# Fitting a nanobody to the helical face of an acyl carrier protein

A protein helix is an awkward thing to grip. Its backbone hydrogen bonds are mostly satisfied internally, so a binder must work with side chains, and at this site small nonpolar patches lay among charged groups that are costly to strip of water. The target was an acyl carrier protein from Sphingomonadales, and the binder was a nanobody. All structures and binding effects described here were computed, not measured.

Target sequence: MQPEAAKALIADHLAVGLDAVRDDACFASDLGADSLDMIELAMRFEEELDIAIDDNETEACETVRDALDLLTSKIVERKAA

Starting nanobody: QVQLVESGGGLVQAGGTLKLSCAASGSIEDFDILAWYRQAPGKQRELVASIFSSGRIEYADSVKGRFTISKDNAENTLYLRMNSLKPEDTAVYYCKASRVVGIDADEYWGQGTQVTVSS

A model of the two together, with the target as the first chain:
Amino acid sequence: MQPEAAKALIADHLAVGLDAVRDDACFASDLGADSLDMIELAMRFEEELDIAIDDNETEACETVRDALDLLTSKIVERKAA
Amino acid sequence: QVQLVESGGGLVQAGGTLKLSCAASGSIEDFDILAWYRQAPGKQRELVASIFSSGRIEYADSVKGRFTISKDNAENTLYLRMNSLKPEDTAVYYCKASRVVGIDADEYWGQGTQVTVSS
């Protein structure tokens, strides 16, 4: 998934402008996401990319960059399987 | 097609240091993840360390504080500096480069370099 597509999904789910979804943006403090939002985002990405994201991996994502790196890691991990 | 060639392996006493290199035949800047894996005899290949295009670096718990991954984009080379080596670190070490393409990834592997740590 291209970073732009991932950012568009984040912006849509959290009801924020795409320009707010910067790499360094914090989900909680900058984008207003709570823990339910993060669980729901993870489920949307799992469905879209056919990957598995654990709760502790979701909890470790503080910024948009953290999420993008996680998604990249999951795609690469699935290919290697 | 990018080719990866590992070097710097060998026999070393426990507590010793080795530096592995992985020379790429093309630019390493275009990869999303560059990584070192290792495989001991009779074991599954395991991730040792990775460096993301974002600059994020991750280590396996078993090597944290002892190993350092780095890269040189100008020389198209990935490195692994291994300090405080233990017999348990004995394995073939592989370099891997991955690039995300859509929902999938292209991956390239080196042929490996042997590291043997004697007690």
């Amino acid at each position: 998934m291209q970073p732009e597509a991932a950012k568009a999904l984040i912006a849509d789910h959290l009801a924020v402008g795409l320009d707010a979804v910067r790499d360094d943006a914090c989900f909680a403090s900058d984008l207003g996401a709570d823990s339910l939002d993060m669980i729901e985002l993870a489920m949307r990405f799992e469905e879209e990319l056919d990957i598995a994201i654990d709760d502790n991996e979701t909890e470790a994502c503080e910024t948009v960059r953290d999420a993008l790196d996680l998604l990249t890691s999951k795609i690469v991990e699935r290919k290697a399987a | 097609q990018v080719q990866l060639v590992e070097s710097g392996g060998g026999l070393v006493q426990a507590g010793g240091t080795l530096k592995l290199s992985c020379a790429a035949s093309g630019s390493i800047e275009d990869f999303d993840i560059l990584a070192w894996y290792r495989q001991a005899p009779g074991k599954q290949r395991e991730l040792v360390a990775s460096i993301f295009s974002s600059g994020r670096i991750e280590y396996a718990d078993s090597v944290k504080g002892r190993f350092t991954i780095s890269k040189d984009n100008a020389e198209n080379t990935l490195y692994l500096r291994m300090n405080s080596l233990k017999p348990e670190d004995t394995a073939v070490y592989y370099c891997k480069a991955s690039r995300v393409v859509g929902i999938d990834a292209d991956e390239y592997w080196g042929q490996g370099t042997q590291v043997t740590v004697s007690s």

Numbering runs sequentially along each chain, without an antibody scheme. At each step a script made two substitutions in the reference, meaning the best design so far, and the reference stayed in place unless a variant improved on it. Substituted residues always belong to the binder.

## The loops along the target helix

The first step combined Ser54Phe in CDR2 with Ile103Gln in CDR3. Ser54 had touched the target's Arg65 and hydrogen-bonded to Asp69, while Ile103 had rested on Leu49 and made a backbone hydrogen bond to Arg78. Relative to the reference, the pair made a far poorer predicted binder. No reliable complex emerged, and with both ends of the interface altered, neither substitution could be singled out.

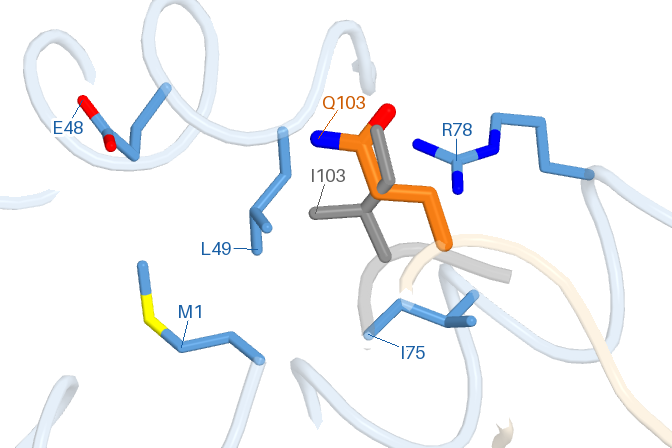
Ile103Gln near target Leu49 and Arg78, with the old side chain gray, the new one orange and target residues blue. Throughout, dashed lines are the polar contacts of just the one model drawn; the discussion ignores those that don't recur across predictions.

Next came Ile33Met in CDR1 and Phe52Lys in CDR2. Ile33 had lain against the target's Thr72, Ser73 and Val76, and Phe52 against Asp69 and Ser73. Here predicted binding fell sharply. The binder had no dependable placement. Lysine might pair with an aspartate, but two flexible chains were perhaps poor replacements for a branched side chain and a flat ring.

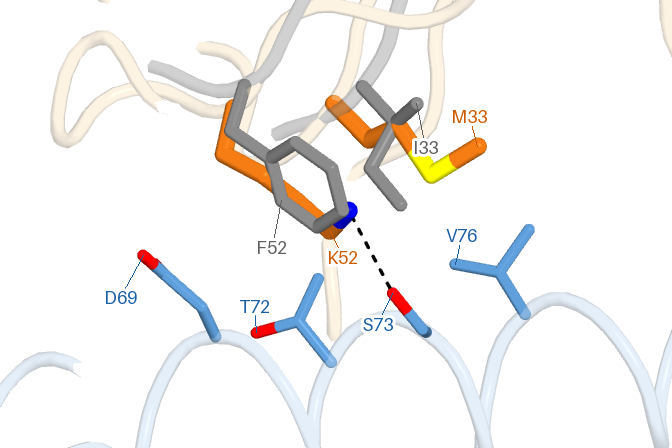
Phe52Lys and Ile33Met beside target Asp69, Thr72, Ser73 and Val76.

Val100Asn and Ala105Trp both altered CDR3, where Val100 had met the target's Thr72 and Ile75, and Ala105 had met Val76 and Lys79. Following these substitutions, the binder was expected to hold much less tightly. Its orientation became uncertain, possibly because an amide faced a nonpolar patch or because an indole replaced a mere methyl group.

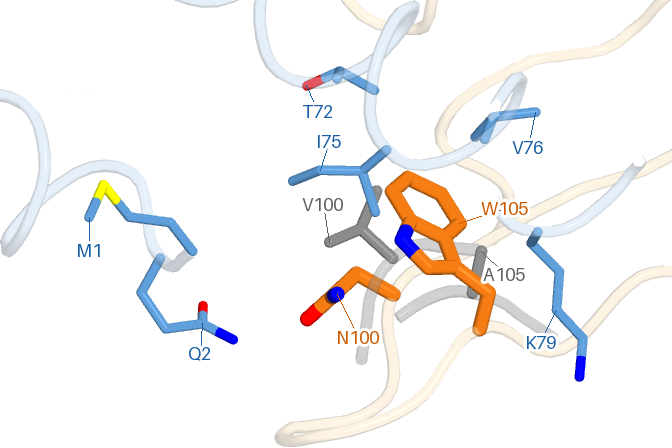
Val100Asn and Ala105Trp, laid onto the reference pose, near target Thr72, Ile75, Val76 and Lys79.

Phe52Leu again replaced the ring over the target's Asp69 and Ser73, and Gly102Leu changed a residue whose backbone had hydrogen-bonded to that of target Met1. Versus the reference, this variant was probably much the weaker binder. It found no convincing pose. Glycine permits backbone angles that leucine resists, so loop strain was one possible cause, and loss of the ring another.

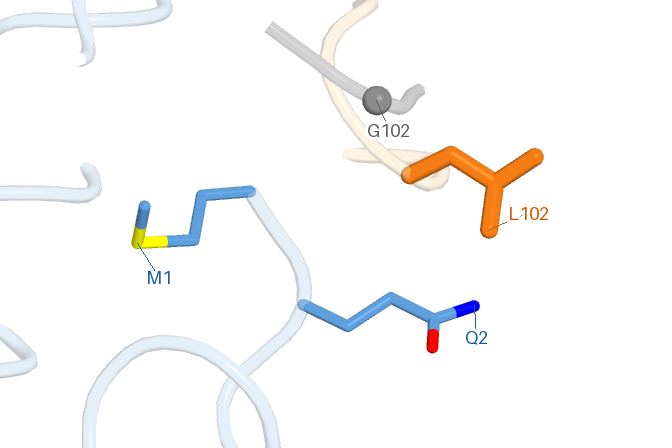
Gly102Leu beside target Met1 and Gln2.

## The rim and the contact core

Glu29Ala in CDR1 and Glu58Asp in CDR2 changed two residues with no lasting target contact. The result was an essentially equivalent predicted binder, and the reference was kept. Neither new side chain engaged the target, which probably explained the indifference.

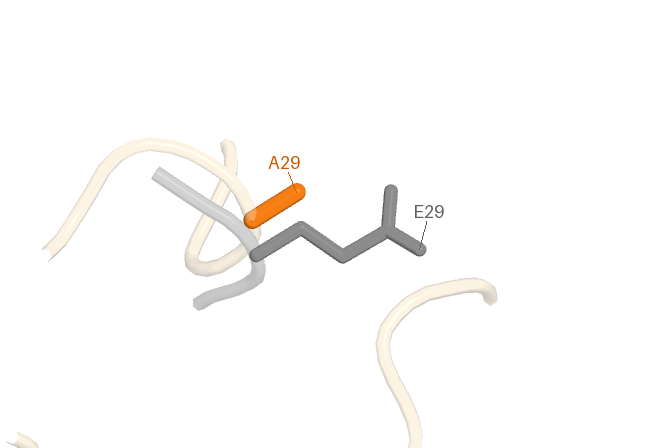
Glu29Ala, with no target residue close enough to be drawn.

Ile33Leu and Ala105Tyr replaced residues that had flanked the target's Val76, the first also touching Thr72 and Ser73 and the second Lys79. Here computed binding dropped steeply. No trustworthy interface remained. Tyrosine may have been too bulky, although even moving a branch point, as from isoleucine to leucine, can disturb close packing.

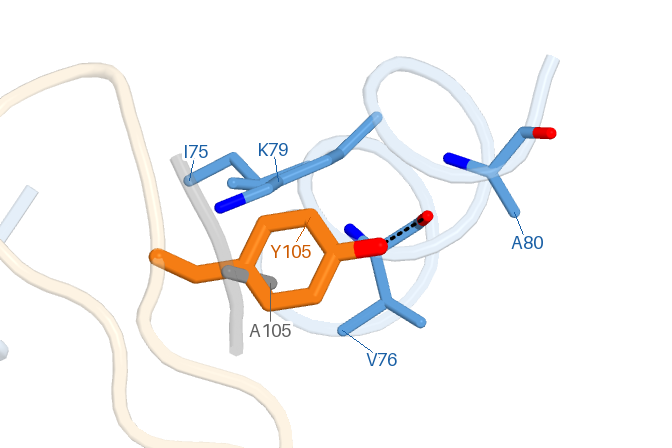
Ala105Tyr near target Ile75, Val76, Lys79 and Ala80.

Phe52His changed the ring against the target's Asp69 and Ser73, while Ala105Gly removed the methyl against Val76 and Lys79. The binder was then predicted to bind far less tightly. It could not be placed with confidence. Since shrinking position 105 had fared no better than enlarging it, bulk alone could not explain all these losses; the smaller, more polar ring at 52 may also have mattered.

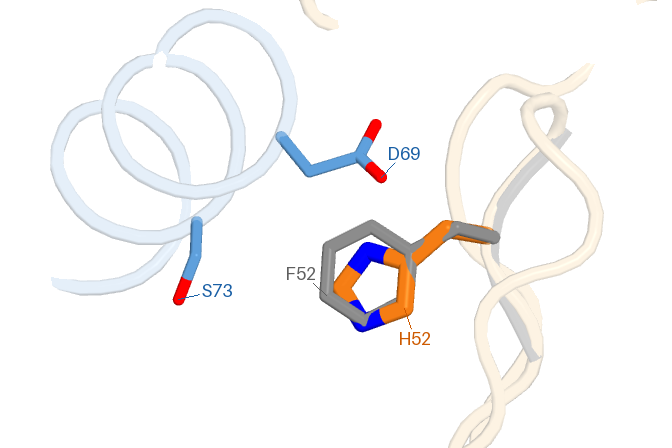
Phe52His, laid onto the reference pose, beside target Asp69 and Ser73.

## CDR3 at the end of the helix

Glu58Asp, again at a position without steady contact, was paired with Glu107Leu in CDR3, where the glutamate had only grazed the target's Lys79 and Ala80. This variant was probably the stronger binder by a wide margin, and it became the reference. Leu107 settled onto both residues, and the binder's Asp104 gained packing and a salt bridge with Lys79. Asp58 still made no steady contact and had appeared in a neutral pair, which pointed toward Leu107, though it was never tested alone. A lysine offers a hydrocarbon stem as well as a charged tip, and the loop now seemed to serve both.

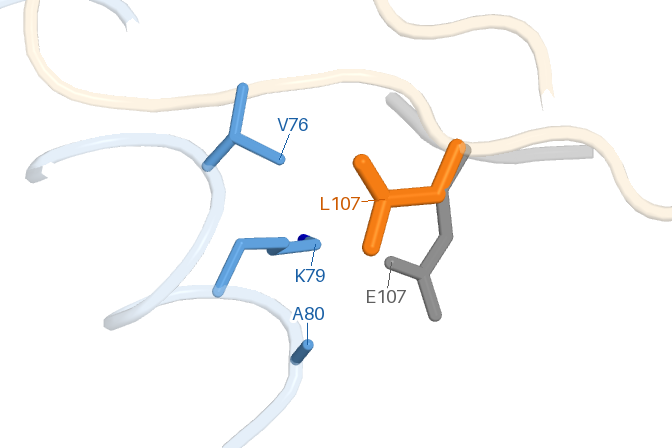
Glu107Leu near target Val76, Lys79 and Ala80.

Gly102Met and Asp104Leu altered the backbone partner of the target's Met1 and the new salt-bridge partner of Lys79. Relative to the reference, they made a much poorer predicted binder. The complex lost any well-defined arrangement. Leucine could not preserve the ion pair, and methionine may have constrained the loop.

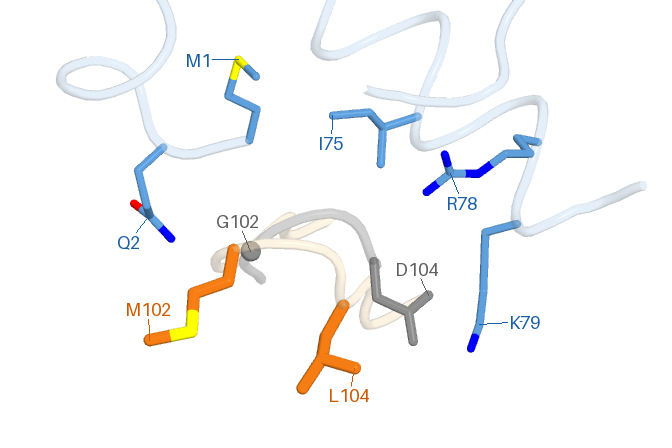
Asp104Leu and Gly102Met, laid onto the reference pose, near target Met1, Arg78 and Lys79.

## The CDR2 turn and the CDR3 tip

Ser53Arg and Ser54Phe changed neighbors in CDR2. Ser53 had made no steady contact, while Ser54 had touched the target's Arg65 and hydrogen-bonded to Asp69. Here predicted binding rose, and both substitutions were carried forward. Arg53 only brushed Asp69, whereas Phe54 spread across Pro3, Asp23, Arg65, Leu68 and Asp69. The backbones of binder residues 54, 55 and 56 all hydrogen-bonded to Asp69, suggesting a turn that cradled the carboxylate. Together these gains apparently outweighed the loss of Ile33's contact with target Ser73 and Ala105's with Val76.

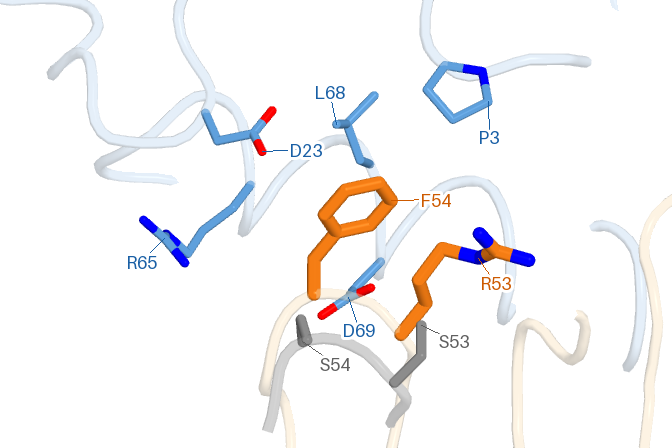
Ser54Phe and Ser53Arg near target Pro3, Asp23, Arg65, Leu68 and Asp69.

Ile103Gln returned, now with Leu107Phe. Ile103 had contacted the target's Leu49 and Arg78, and Leu107 its Lys79 and Ala80. The binder was expected to hold about as tightly as the reference, so neither substitution was retained. Gln103 kept both contacts and added a hydrogen bond to the target's Glu48 backbone. Phe107 reached Val76, while the binder's Ser98 lost it. Both substitutions from the first step had now been tolerated in other settings, and the contacts did not explain their earlier joint collapse.

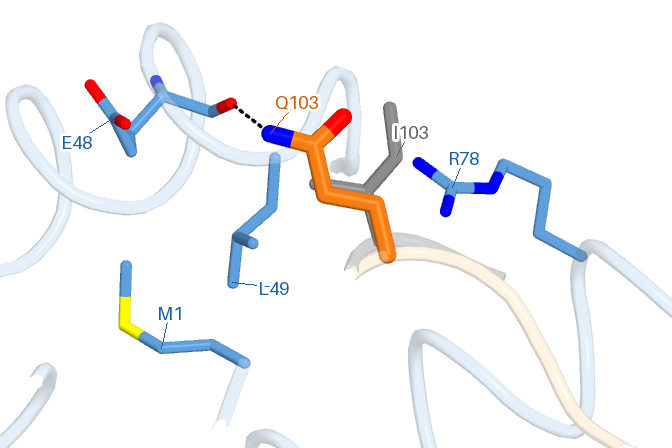
Ile103Gln beside target Met1, Glu48, Leu49 and Arg78.

Phe54Ser removed the ring from the target patch around Pro3 and Leu68, and Leu107Asn replaced the leucine on Lys79 and Ala80. Versus the reference, this was probably a far weaker binder. Ser54 regained its old contacts, but binder residues 55 and 56 lost their backbone bonds to Asp69, and Asn107 merely skimmed Val76 and Lys79. A new salt bridge from Asp104 to target Arg78 apparently could not offset reduced nonpolar coverage at both ends.

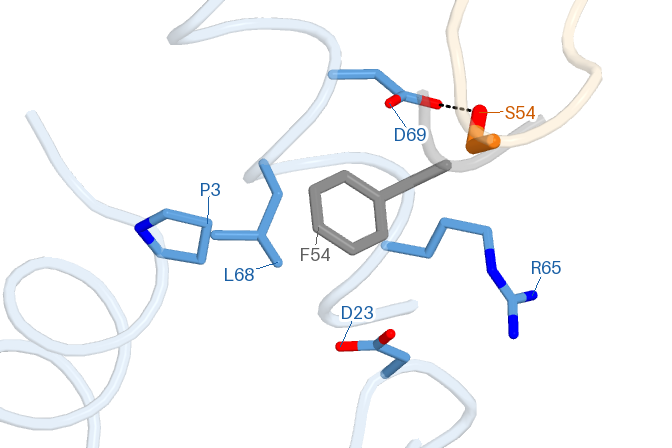
Phe54Ser near target Pro3, Asp23, Arg65, Leu68 and Asp69.

Gly55Ala and Ile103Pro changed two residues with backbone hydrogen bonds, to the target's Asp69 and Arg78 respectively; Ile103 had also rested on Leu49. They made a much poorer predicted binder. No credible docking was found. Both substitutions restrict backbone geometry, and proline also lacks an amide hydrogen, so either loop could have been distorted.

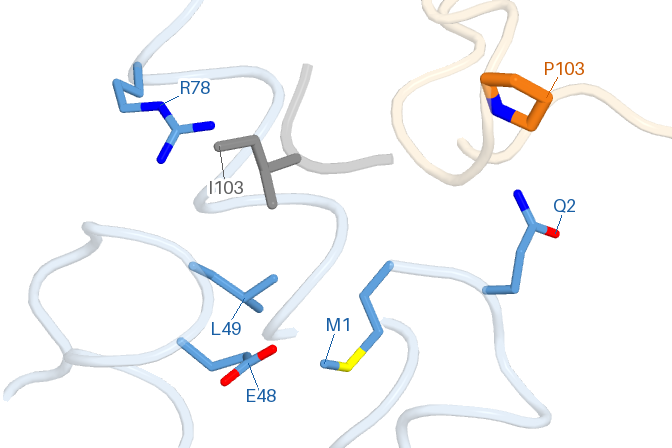
Gly55Ala's partner substitution Ile103Pro, laid onto the reference pose, near target Glu48, Leu49 and Arg78.

## The middle of the helix and its flanks

Asp32Arg reversed a CDR1 charge that had lain against the target's Thr72, and Phe52Tyr added a hydroxyl to the ring on Asp69 and Ser73. Here computed binding fell heavily. The pose was too uncertain to interpret, leaving both the long arginine and a poorly accommodated hydroxyl as possible causes.

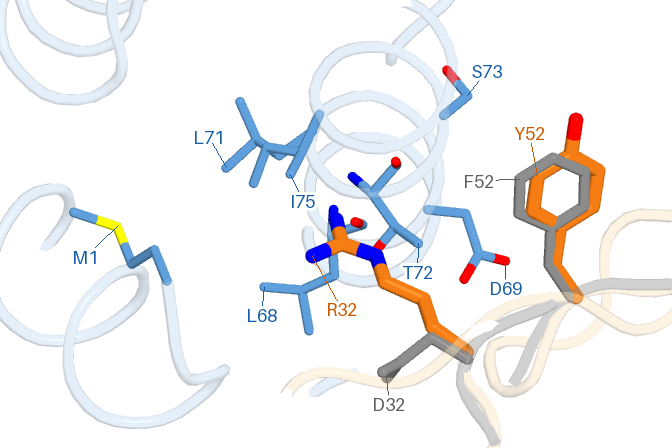
Asp32Arg and Phe52Tyr, laid onto the reference pose, near target Asp69, Thr72 and Ser73.

Ile33Thr shortened a side chain that had touched the target's Thr72 and Val76, and Leu107Phe enlarged the one on Lys79 and Ala80. Following this pair, the binder was predicted to bind more tightly, and it became the reference. Thr33 made only glancing contact, while Phe107 covered Val76, Lys79 and Ala80. The binder's Phe52 gained Thr72 as Asp32 and Val100 loosened from it, and Ser98 left Val76. The two rings may have taken over surface from smaller residues. Phe107 had brought no net gain alongside Gln103, however, so the credit belonged to the pair.

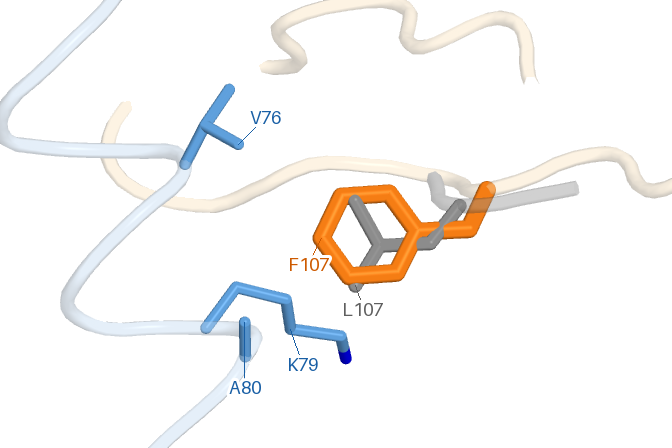
Leu107Phe beside target Val76, Lys79 and Ala80.

Phe52Leu replaced the ring now spanning the target's Asp69, Thr72 and Ser73, and Asp104Glu lengthened the acid paired with Lys79. This variant was probably much weaker than the reference. Leu52 missed Thr72, Glu104 lost the salt bridge, and the binder's Arg56 lost a hydrogen bond to Ser73. Preserving hydrophobicity and charge seemed insufficient when shape and reach changed.

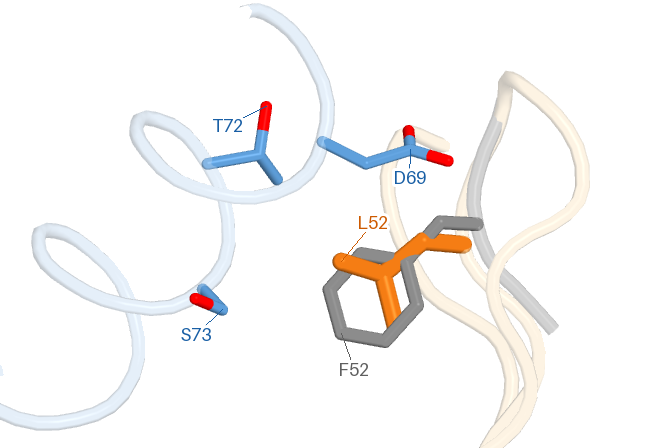
Phe52Leu near target Asp69, Thr72 and Ser73.

## The pocket by Leu49 and the interface ends

Asp32Glu extended a residue that had scarcely reached the target's Thr72, and Ile103Trp enlarged the one contacting Leu49 and Arg78. Relative to the reference, they made a poorer predicted binder. Yet Glu32 packed on Met1 and Thr72, and Trp103 reached Ala5, Ala6, Phe45, Glu48, Leu49 and Ile75 while keeping the bond to Arg78. The binder's Phe54 lost Pro3, hinting at a shifted fit, but the contacts did not really account for the decline.

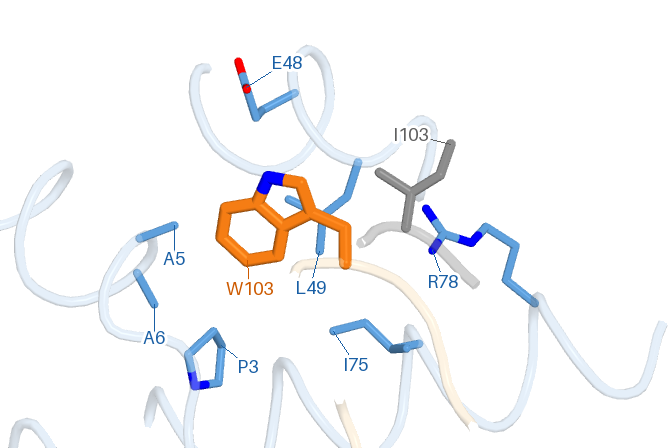
Ile103Trp among target Ala5, Ala6, Glu48, Leu49, Ile75 and Arg78.

Gly55Phe added a ring where the backbone had bonded to the target's Asp69, and Phe107Glu put the original acid in place of the ring on Val76, Lys79 and Ala80. Here predicted binding declined greatly. Phe55 kept the backbone bond, but Glu107 packed only on Lys79. The binder's Phe54 lost Pro3, Arg56 lost Ser73 and Ala105 lost Lys79, although Val100 gained Met1 and Gln2. The result was consistent with position 107 needing nonpolar surface, though Phe55 could have shared the blame.

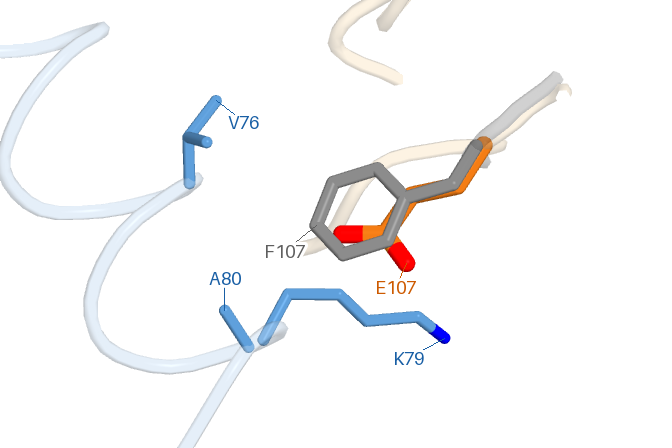
Phe107Glu beside target Val76, Lys79 and Ala80.

Phe54Ile replaced the ring on the target's Pro3, Asp23, Arg65, Leu68 and Asp69, while Gly102Ala added a methyl at the backbone link to Met1. The binder was then expected to hold far less tightly. No secure binding mode remained. Isoleucine may have covered the broad patch poorly, or position 102 may have tolerated no side chain at all.

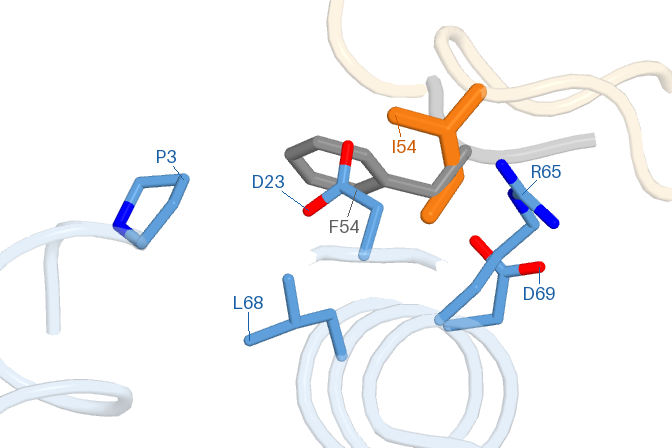
Phe54Ile near target Pro3, Asp23, Arg65, Leu68 and Asp69.

## What the target asks of a binder

The best design carried Ile33Thr, Ser53Arg, Ser54Phe, Glu58Asp and Glu107Phe. It had a confidently modelled interface and was predicted to bind far better than the start.

Final nanobody: QVQLVESGGGLVQAGGTLKLSCAASGSIEDFDTLAWYRQAPGKQRELVASIFRFGRIDYADSVKGRFTISKDNAENTLYLRMNSLKPEDTAVYYCKASRVVGIDADFYWGQGTQVTVSS

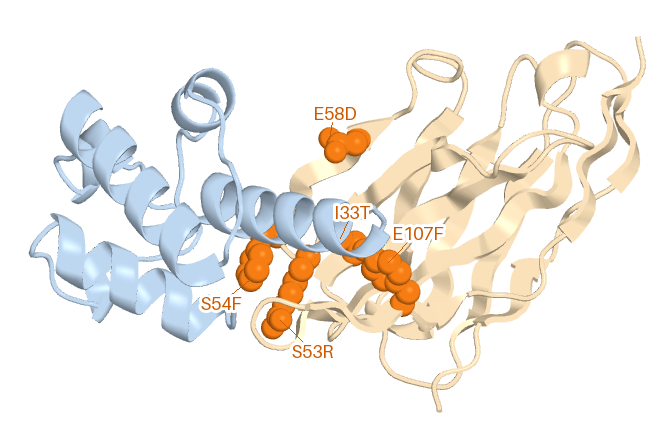
The final complex, with the target pale blue, the binder pale orange and side chains that differ from the start as orange spheres.

The predictions favored nonpolar cover at both ends of the helix. In CDR2, that meant Phe54 on the target's Pro3, Arg65 and Leu68, and Phe52 along Asp69, Thr72 and Ser73, with the backbone of binder residues 54 to 56 bonded to Asp69. In CDR3, they favored leucine or phenylalanine at 107 over target Lys79 and Ala80, and the short acid Asp104 at the lysine's tip. Val100 supplied a compact contact with target Ile75, and position 103 accepted isoleucine or glutamine beside Leu49, with its backbone bonded to Arg78.

They argued against polar side chains at 107, against tryptophan at 103 despite its extra contacts, and against replacing Phe52, Phe54, Asp104, Ala105 or the loop glycines at 55 and 102. Because every substitution came with a partner, these cautions were strongest where several different pairs agreed, as at positions 52, 102 and 105.